Client: This site mixes greasy helix surfaces with charged side chains and a polar loop. How does a binder cover the first while finding partners for the rest?

Consultant: It needs nonpolar side chains of the right shape, with hydrogen-bonding groups placed precisely around them. Our target is a PqqD family protein from Streptomycetaceae, possibly a single domain, and the binder is a nanobody. Every structure and binding change here is a computational prediction, not an observation.

Client: These are the sequences, numbered sequentially rather than by an antibody scheme.

Target: MNNPRARREGLRAKKTTDGRLAVYDEHTEQGHLLSPLSATVFHLADGTRTLTDLTEAATHTHPTADTTLIRLALTELNTAHLLDTPAQESPADG

Starting nanobody: QVQLVETGGGLVQPGGSLRLSCTASGFLETFYDPTWYRQAPGKQRELVAVIISSAYSINYTDSVRGRFTISRDNTKNMVYLQMNSLKPEDTAVYYCNVPSMSSWGQGTQVTVSS

Folding the sequences together gives this model.
């Protein structure tokens, strides 16, 4: 398991007043509205944090989050093409 | 201040069903990333189900997949867990939560026994 890094290039992002993050992907021309949890993970995943480090950092604003939940949020970001290292898995990632 | 309140637990025979409900005890806040967890005696609290709100993605722990369904009613700001084909190993206190809450509610006891 590497240190996840959220994609920064080719995106325009704007924080909403309720803690969500509106992200427009210039490559796919798709918009995403990240929940507060996913937005937090998106900001914290800078390539320097393990899953455990990400989880600890996320508990500052999401006190009851655990590593299972953070991993699921990372999976959602990866599916949306918002991570720099999406294919760490074997060819079965299809 | 604001608490999430779990209801709907009880004693049920194997193969039975229960529907758990989750409501806020104060002014309603939007439920982002609602979860259900459970804690059996002597075990750690474990994630059962979650709706990752940004992707409308629903995830279940493997042991309940196909038997449990998490859902939400946005008009009532409520979250549910429909539990079908219950087994003794589902016996636990069940908690609803959102990650931004600083503490857990009281939970609701589900006991599956013949």

Each step mutates the current lead, initially this nanobody. How does D33I alter recognition of the target?

Consultant: Predicted recognition worsens. Asp33, in the binder's CDR1, hydrogen-bonds to the target's Ser35 and Leu37 backbone while resting against Leu37. Isoleucine only leans on Ser35, and the binder's Ser54 also loses its hold on target Ser35 and Ser38. This spot seems to need a hydrogen-bond acceptor.

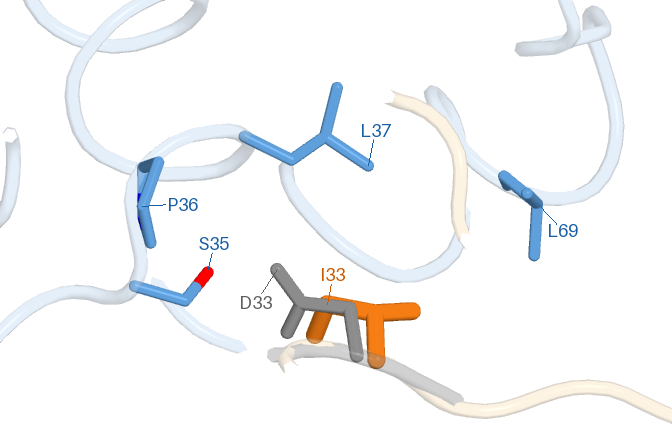
D33I beside target Ser35 and Leu37, with the old side chain gray, the new one orange and target residues blue. Throughout, dashed lines are the polar contacts of just the one model drawn; the text goes by what most predictions agree on, which may be fewer bonds.

Client: What does Y32R do to binding?

Consultant: It sharply weakens predicted binding, and no reliable pose emerges. Tyr32 in CDR1 hydrogen-bonds to the target's Asp18 and Arg20 and lies against both, as well as Pro36. Arginine might pair with Asp18, but it would plausibly give up the ring's packing and bring positive charge near Arg20.

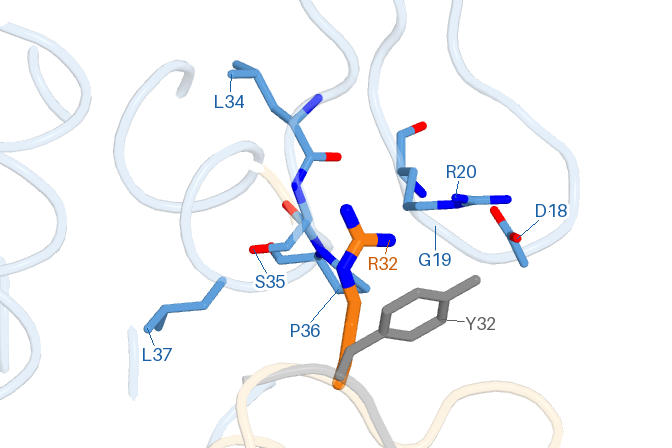
Y32R laid onto the earlier pose, near target Asp18, Arg20 and Pro36.

Client: Would D33N make a stronger or weaker binder?

Consultant: Much weaker, the model suggests, with no trustworthy placement on the target. Asparagine is about aspartate's size but neutral, with a donor replacing one acceptor. Taken with isoleucine, this suggests that the carboxylate itself suits target Ser35 and the Leu37 backbone.

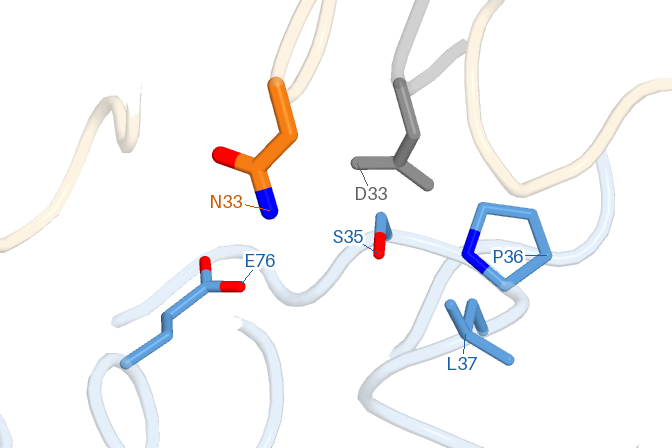
D33N with target Ser35, Pro36 and Leu37.

Client: What would you anticipate from P99T?

Consultant: A steep predicted decline, leaving the pose uncertain. Pro99 in CDR3 nestles against the target's Leu37, His62 and Leu69, while its backbone hydrogen-bonds to Thr64. Threonine lacks the ring that restricts the backbone, so it may disturb both roles.

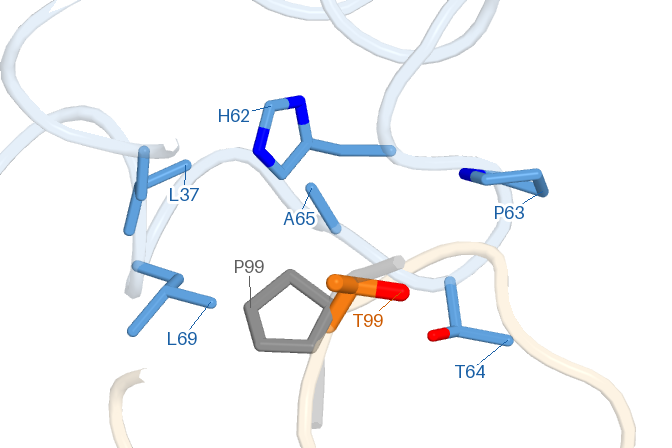
P99T laid onto the earlier pose, among target Leu37, His62, Thr64 and Leu69.

Client: I'm considering ordering S57K. Does it bind better or worse than the current lead?

Consultant: Worse, by prediction. Ser57 in CDR2 touches and hydrogen-bonds to the target's Glu76. Lysine looks like a natural partner for that acid, yet only grazes it and Thr79. The binder's Ser54 gains a bond to the target's Ser35 backbone, apparently too little to replace a short, well-placed hydroxyl.

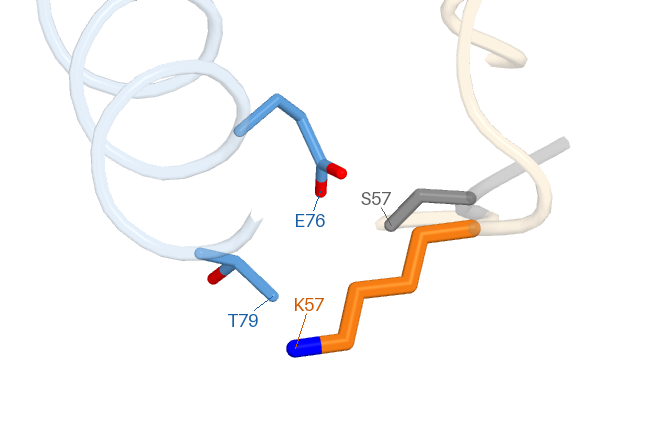
S57K near target Glu76 and Thr79.

Client: Could N97G weaken the interaction?

Consultant: Yes, it is predicted to weaken it greatly, and the complex cannot be modelled with confidence. Asn97, at the base of CDR3, hydrogen-bonds to the target's Thr64. Glycine removes that amide and may also loosen the binder's loop.

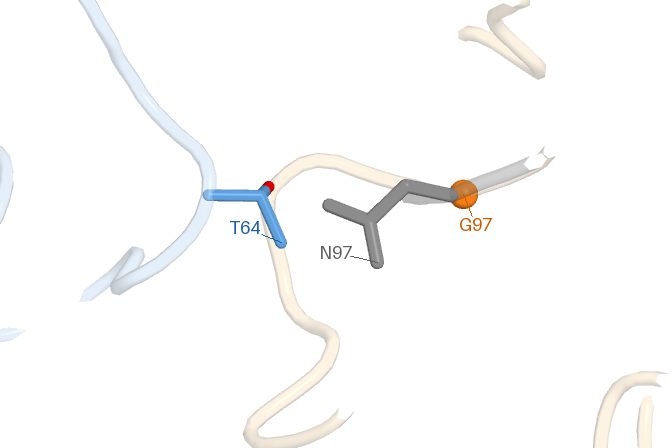
N97G beside target Thr64.

Client: How does I52L change recognition?

Consultant: Predicted recognition improves, so this becomes the current lead. In CDR2, isoleucine and leucine both press against the target's Leu72 and Glu76, so the contacts don't explain the gain. Leucine branches farther from the backbone and may simply fit this helix surface more comfortably.

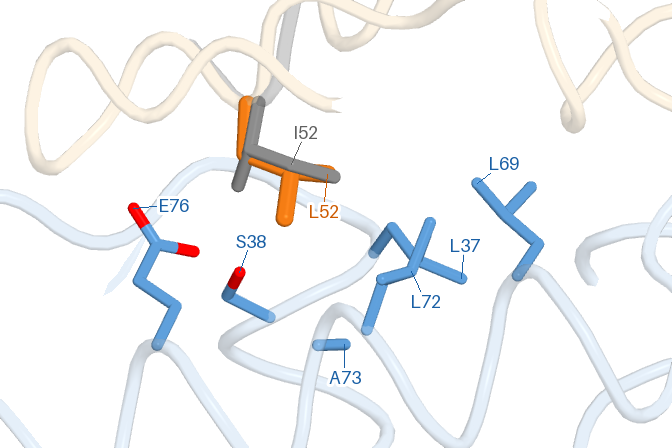
I52L against target Leu72 and Glu76.

Client: With Leu52 in place, what does P99V do to binding?

Consultant: It weakens binding substantially in the model. Valine touches the target's Leu37 and His62, but gives up proline's contact with Leu69, and its backbone bonds to His62 instead of Thr64. The binder's Val98 and Met101 also release target Thr64, and its Thr35 leaves target Leu69. Being small and nonpolar is apparently insufficient.

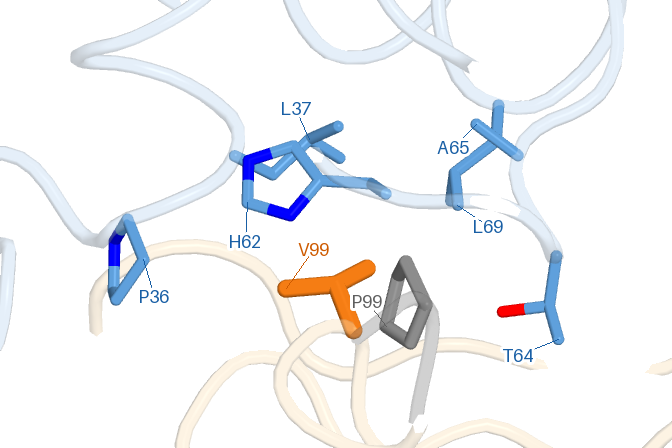
P99V among target Leu37, His62, Thr64 and Leu69.

Client: Would you call the S102G variant stronger or weaker?

Consultant: Neither; its predicted binding is comparable, and the current lead stays. Serine and glycine at this CDR3 position both just brush the target's Pro63 and Thr64. Backbone bonds from the binder's Val98 and Met101 to target Thr64 disappear without evident cost, so their loss alone probably doesn't explain the valine result.

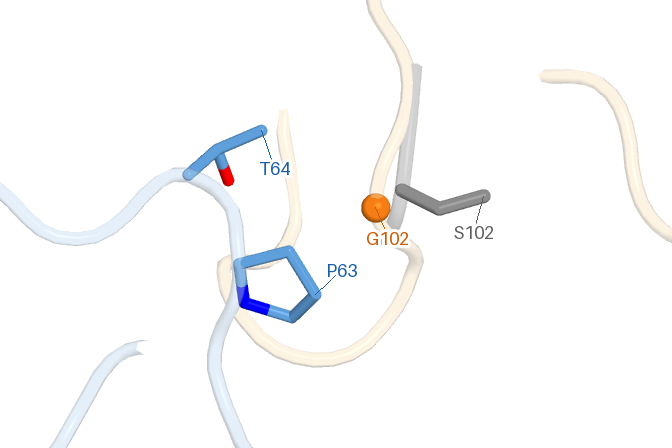
S102G near target Pro63 and Thr64.

Client: What outcome would you expect from P99H?

Consultant: A large computed decline. Histidine keeps contact with the target's Leu69 and hydrogen-bonds to His62 and Thr64, but its neighbours rearrange. The binder's Tyr37 gains a bond to the target's Thr64 backbone and stops packing on Asp66. Binder Leu47 replaces binder Thr35 against target Leu69, and binder Asn97 loses its bond to target Thr64. The new contacts seem a poor trade for the arrangement proline supports.

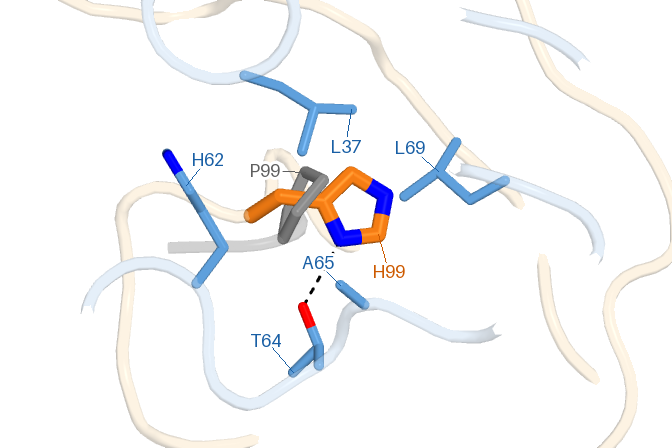
P99H with target His62, Thr64 and Leu69.

Client: If I order S54D, does it bind better or worse?

Consultant: Far worse, according to the prediction. In the current lead, Ser54 of CDR2 sits against the target's Leu34 and hydrogen-bonds to Glu76. Aspartate exchanges both for a salt bridge with the target's Arg20. Repulsion from Glu76 may push it out of serine's niche, and the ion pair doesn't appear to compensate.

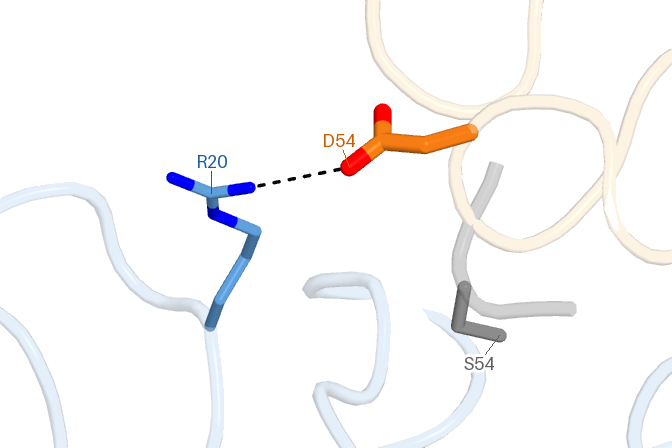
S54D with target Arg20, the old binder laid onto the new pose.

Client: Might Y32I weaken the interaction?

Consultant: Yes, the predicted loss is large. Isoleucine still touches the target's Pro36, but cannot make tyrosine's hydrogen bonds to Asp18 and Arg20. The binder's Arg72 also ends up near target Arg20, bringing like charges together. Both substitutions here suggest that a ring with a polar tip matters.

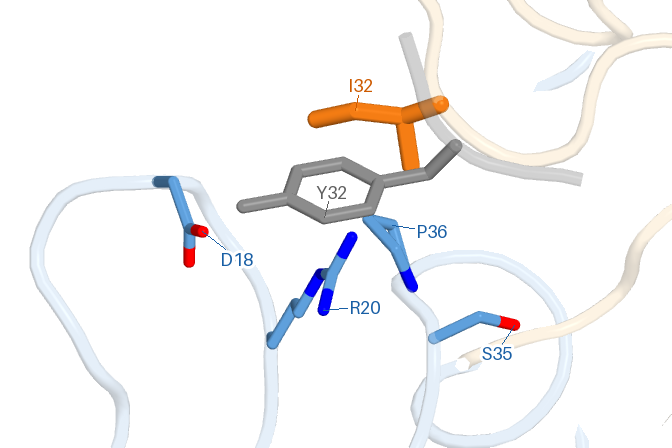
Y32I near target Asp18, Arg20 and Pro36.

Client: What happens to recognition with P99Y?

Consultant: It worsens greatly in the model. Tyrosine spreads over the target's Pro36, Leu37 and His62 and hydrogen-bonds to Thr40 and Thr61, but lacks proline's links to Thr64 and Leu69. The binder's Val98 and Met101 let go of target Thr64, while binder Leu47 again takes over from Thr35 at target Leu69. Extra reach seems to cost the loop its proper seating.

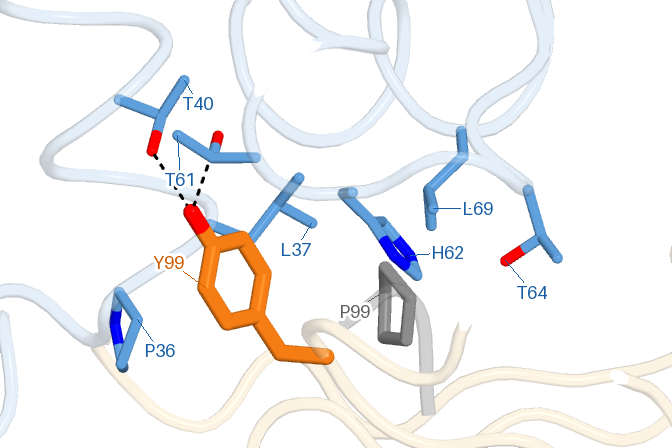
P99Y among target Pro36, Leu37, Thr40, Thr61 and His62.

Client: What does M101Y do to binding?

Consultant: It weakens predicted binding. This CDR3 residue bonds to the target's Thr64 through its backbone, whether it is methionine or tyrosine. The ring adds no contact, and the interface offers no clear reason for the drop.

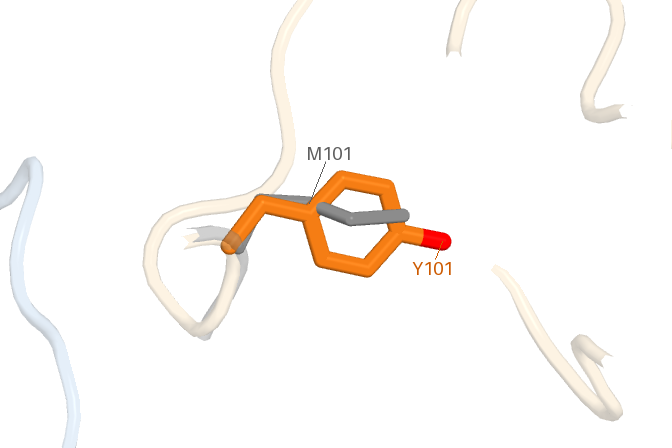
M101Y, with no target residue close enough to be drawn.

Client: Is the binder stronger or weaker with V50P?

Consultant: Much weaker as modelled, with no dependable pose. Val50, at the start of CDR2, rests on the target's Leu69. Proline is also nonpolar, but lacks a backbone NH and could distort the strand that presents this side chain.

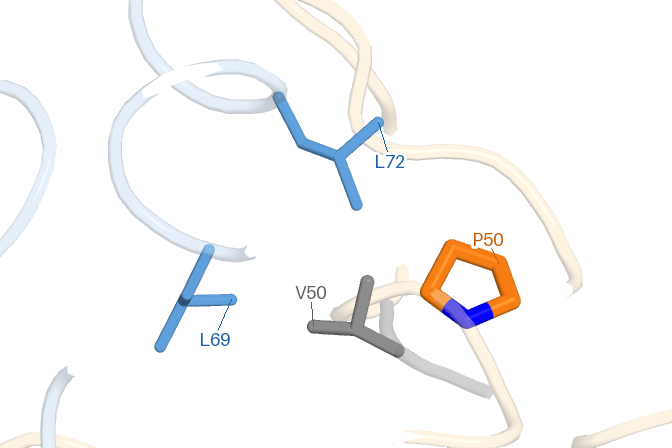
V50P laid onto the earlier pose, near target Leu69 and Leu72.

Client: What would you anticipate for P99N?

Consultant: A marked predicted decline. Asparagine merely skims the target's Pro36, Leu37 and His62, without proline's bonds to Thr64. The binder's Tyr37 loses target Asp66 and its Thr35 loses target Leu69, though binder Leu47 reaches that leucine. Since small, large, polar and nonpolar replacements all fare badly, I infer that proline's particular shape organises this region.

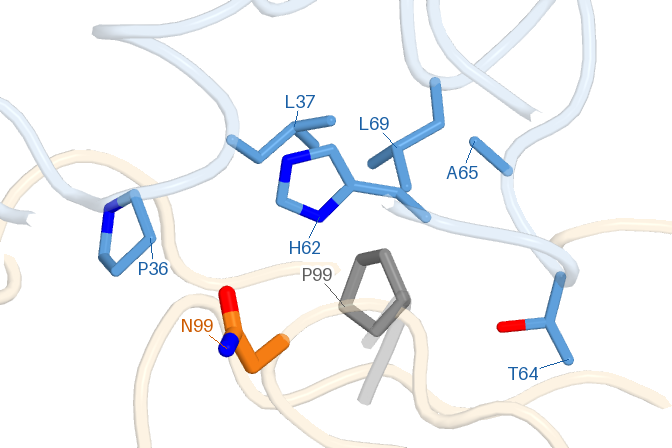
P99N near target Pro36, Leu37 and His62.

Client: Before I order A55L, does it bind better or worse than the current lead?

Consultant: Better, by prediction, and it joins Leu52 in the current lead. Ala55 in CDR2 touches the target's Glu76 and bonds to it through the backbone. Leucine preserves both interactions and extends to Thr79, plausibly covering helix surface that alanine leaves exposed.

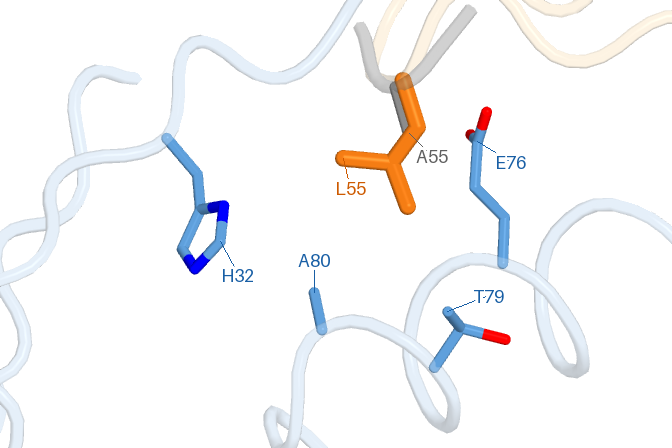
A55L beside target Glu76 and Thr79.

Client: Could S100K weaken the interaction?

Consultant: Yes, the model expects it to. Ser100 in CDR3 only lightly meets the target's Thr61, His62 and Pro63. Lysine settles against His62, and binder Ser102 against target Pro63, but binder Asn97 stops packing on target Thr64. That shift, or a charge without a partner, may outweigh the added contact.

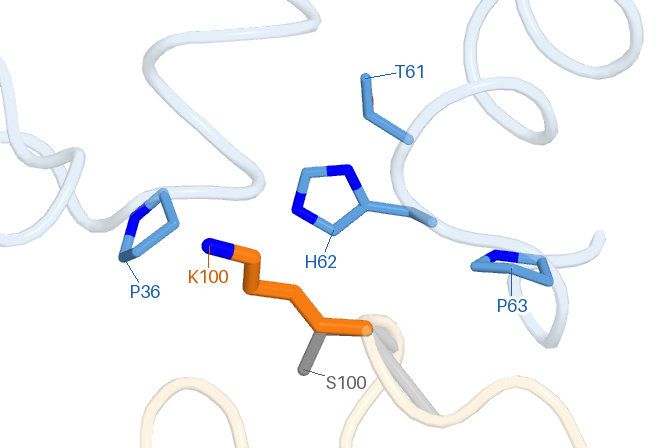
S100K near target Thr61, His62 and Pro63.

Client: Which design comes out best overall?

Consultant: The one carrying I52L and A55L. It is predicted to bind far better than the starting nanobody, with a confidently modelled interface.

Final nanobody: QVQLVETGGGLVQPGGSLRLSCTASGFLETFYDPTWYRQAPGKQRELVAVILSSLYSINYTDSVRGRFTISRDNTKNMVYLQMNSLKPEDTAVYYCNVPSMSSWGQGTQVTVSS

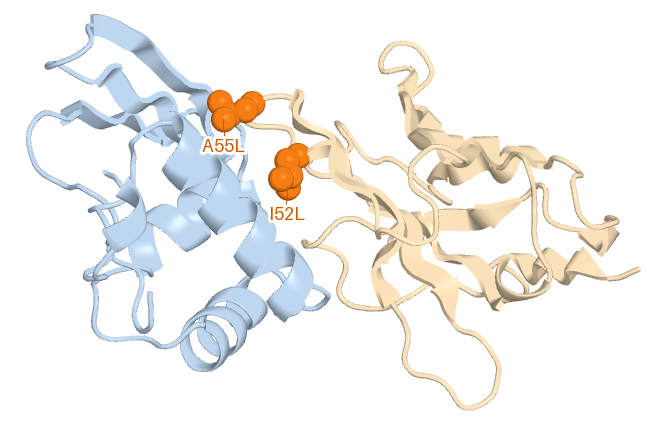
The final complex, with the target pale blue, the binder pale orange and the I52L and A55L side chains as orange spheres.

Client: So what does this target want from a binder?

Consultant: The predictions favor nonpolar cover along the target helix from Leu69 to Thr79, supplied by the binder's Val50, Leu52 and Leu55. Beside these, they favor small hydroxyls, with binder Ser54 near target Leu34, Ser35 and Ser38, and binder Ser57 at target Glu76.

In CDR1, they favor Tyr32's ring and hydroxyl for target Asp18, Arg20 and Pro36, and Asp33's carboxylate for target Ser35. In CDR3, they favor Asn97's amide and Pro99's rigid ring, engaging target Thr64 with the proline tucked against Leu37, His62 and Leu69. The binder's framework Tyr37, Leu47 and Trp104 also meet the target, but remain untested.

The predictions argue against replacing Pro99, removing the polar anchors, putting proline at binder position 50 or adding bulk at 101. They also discourage introducing charge just because an opposite charge lies nearby, as at binder positions 32, 54 and 57. What they reward here is a modest nonpolar adjustment in CDR2 that leaves the polar anchors in place.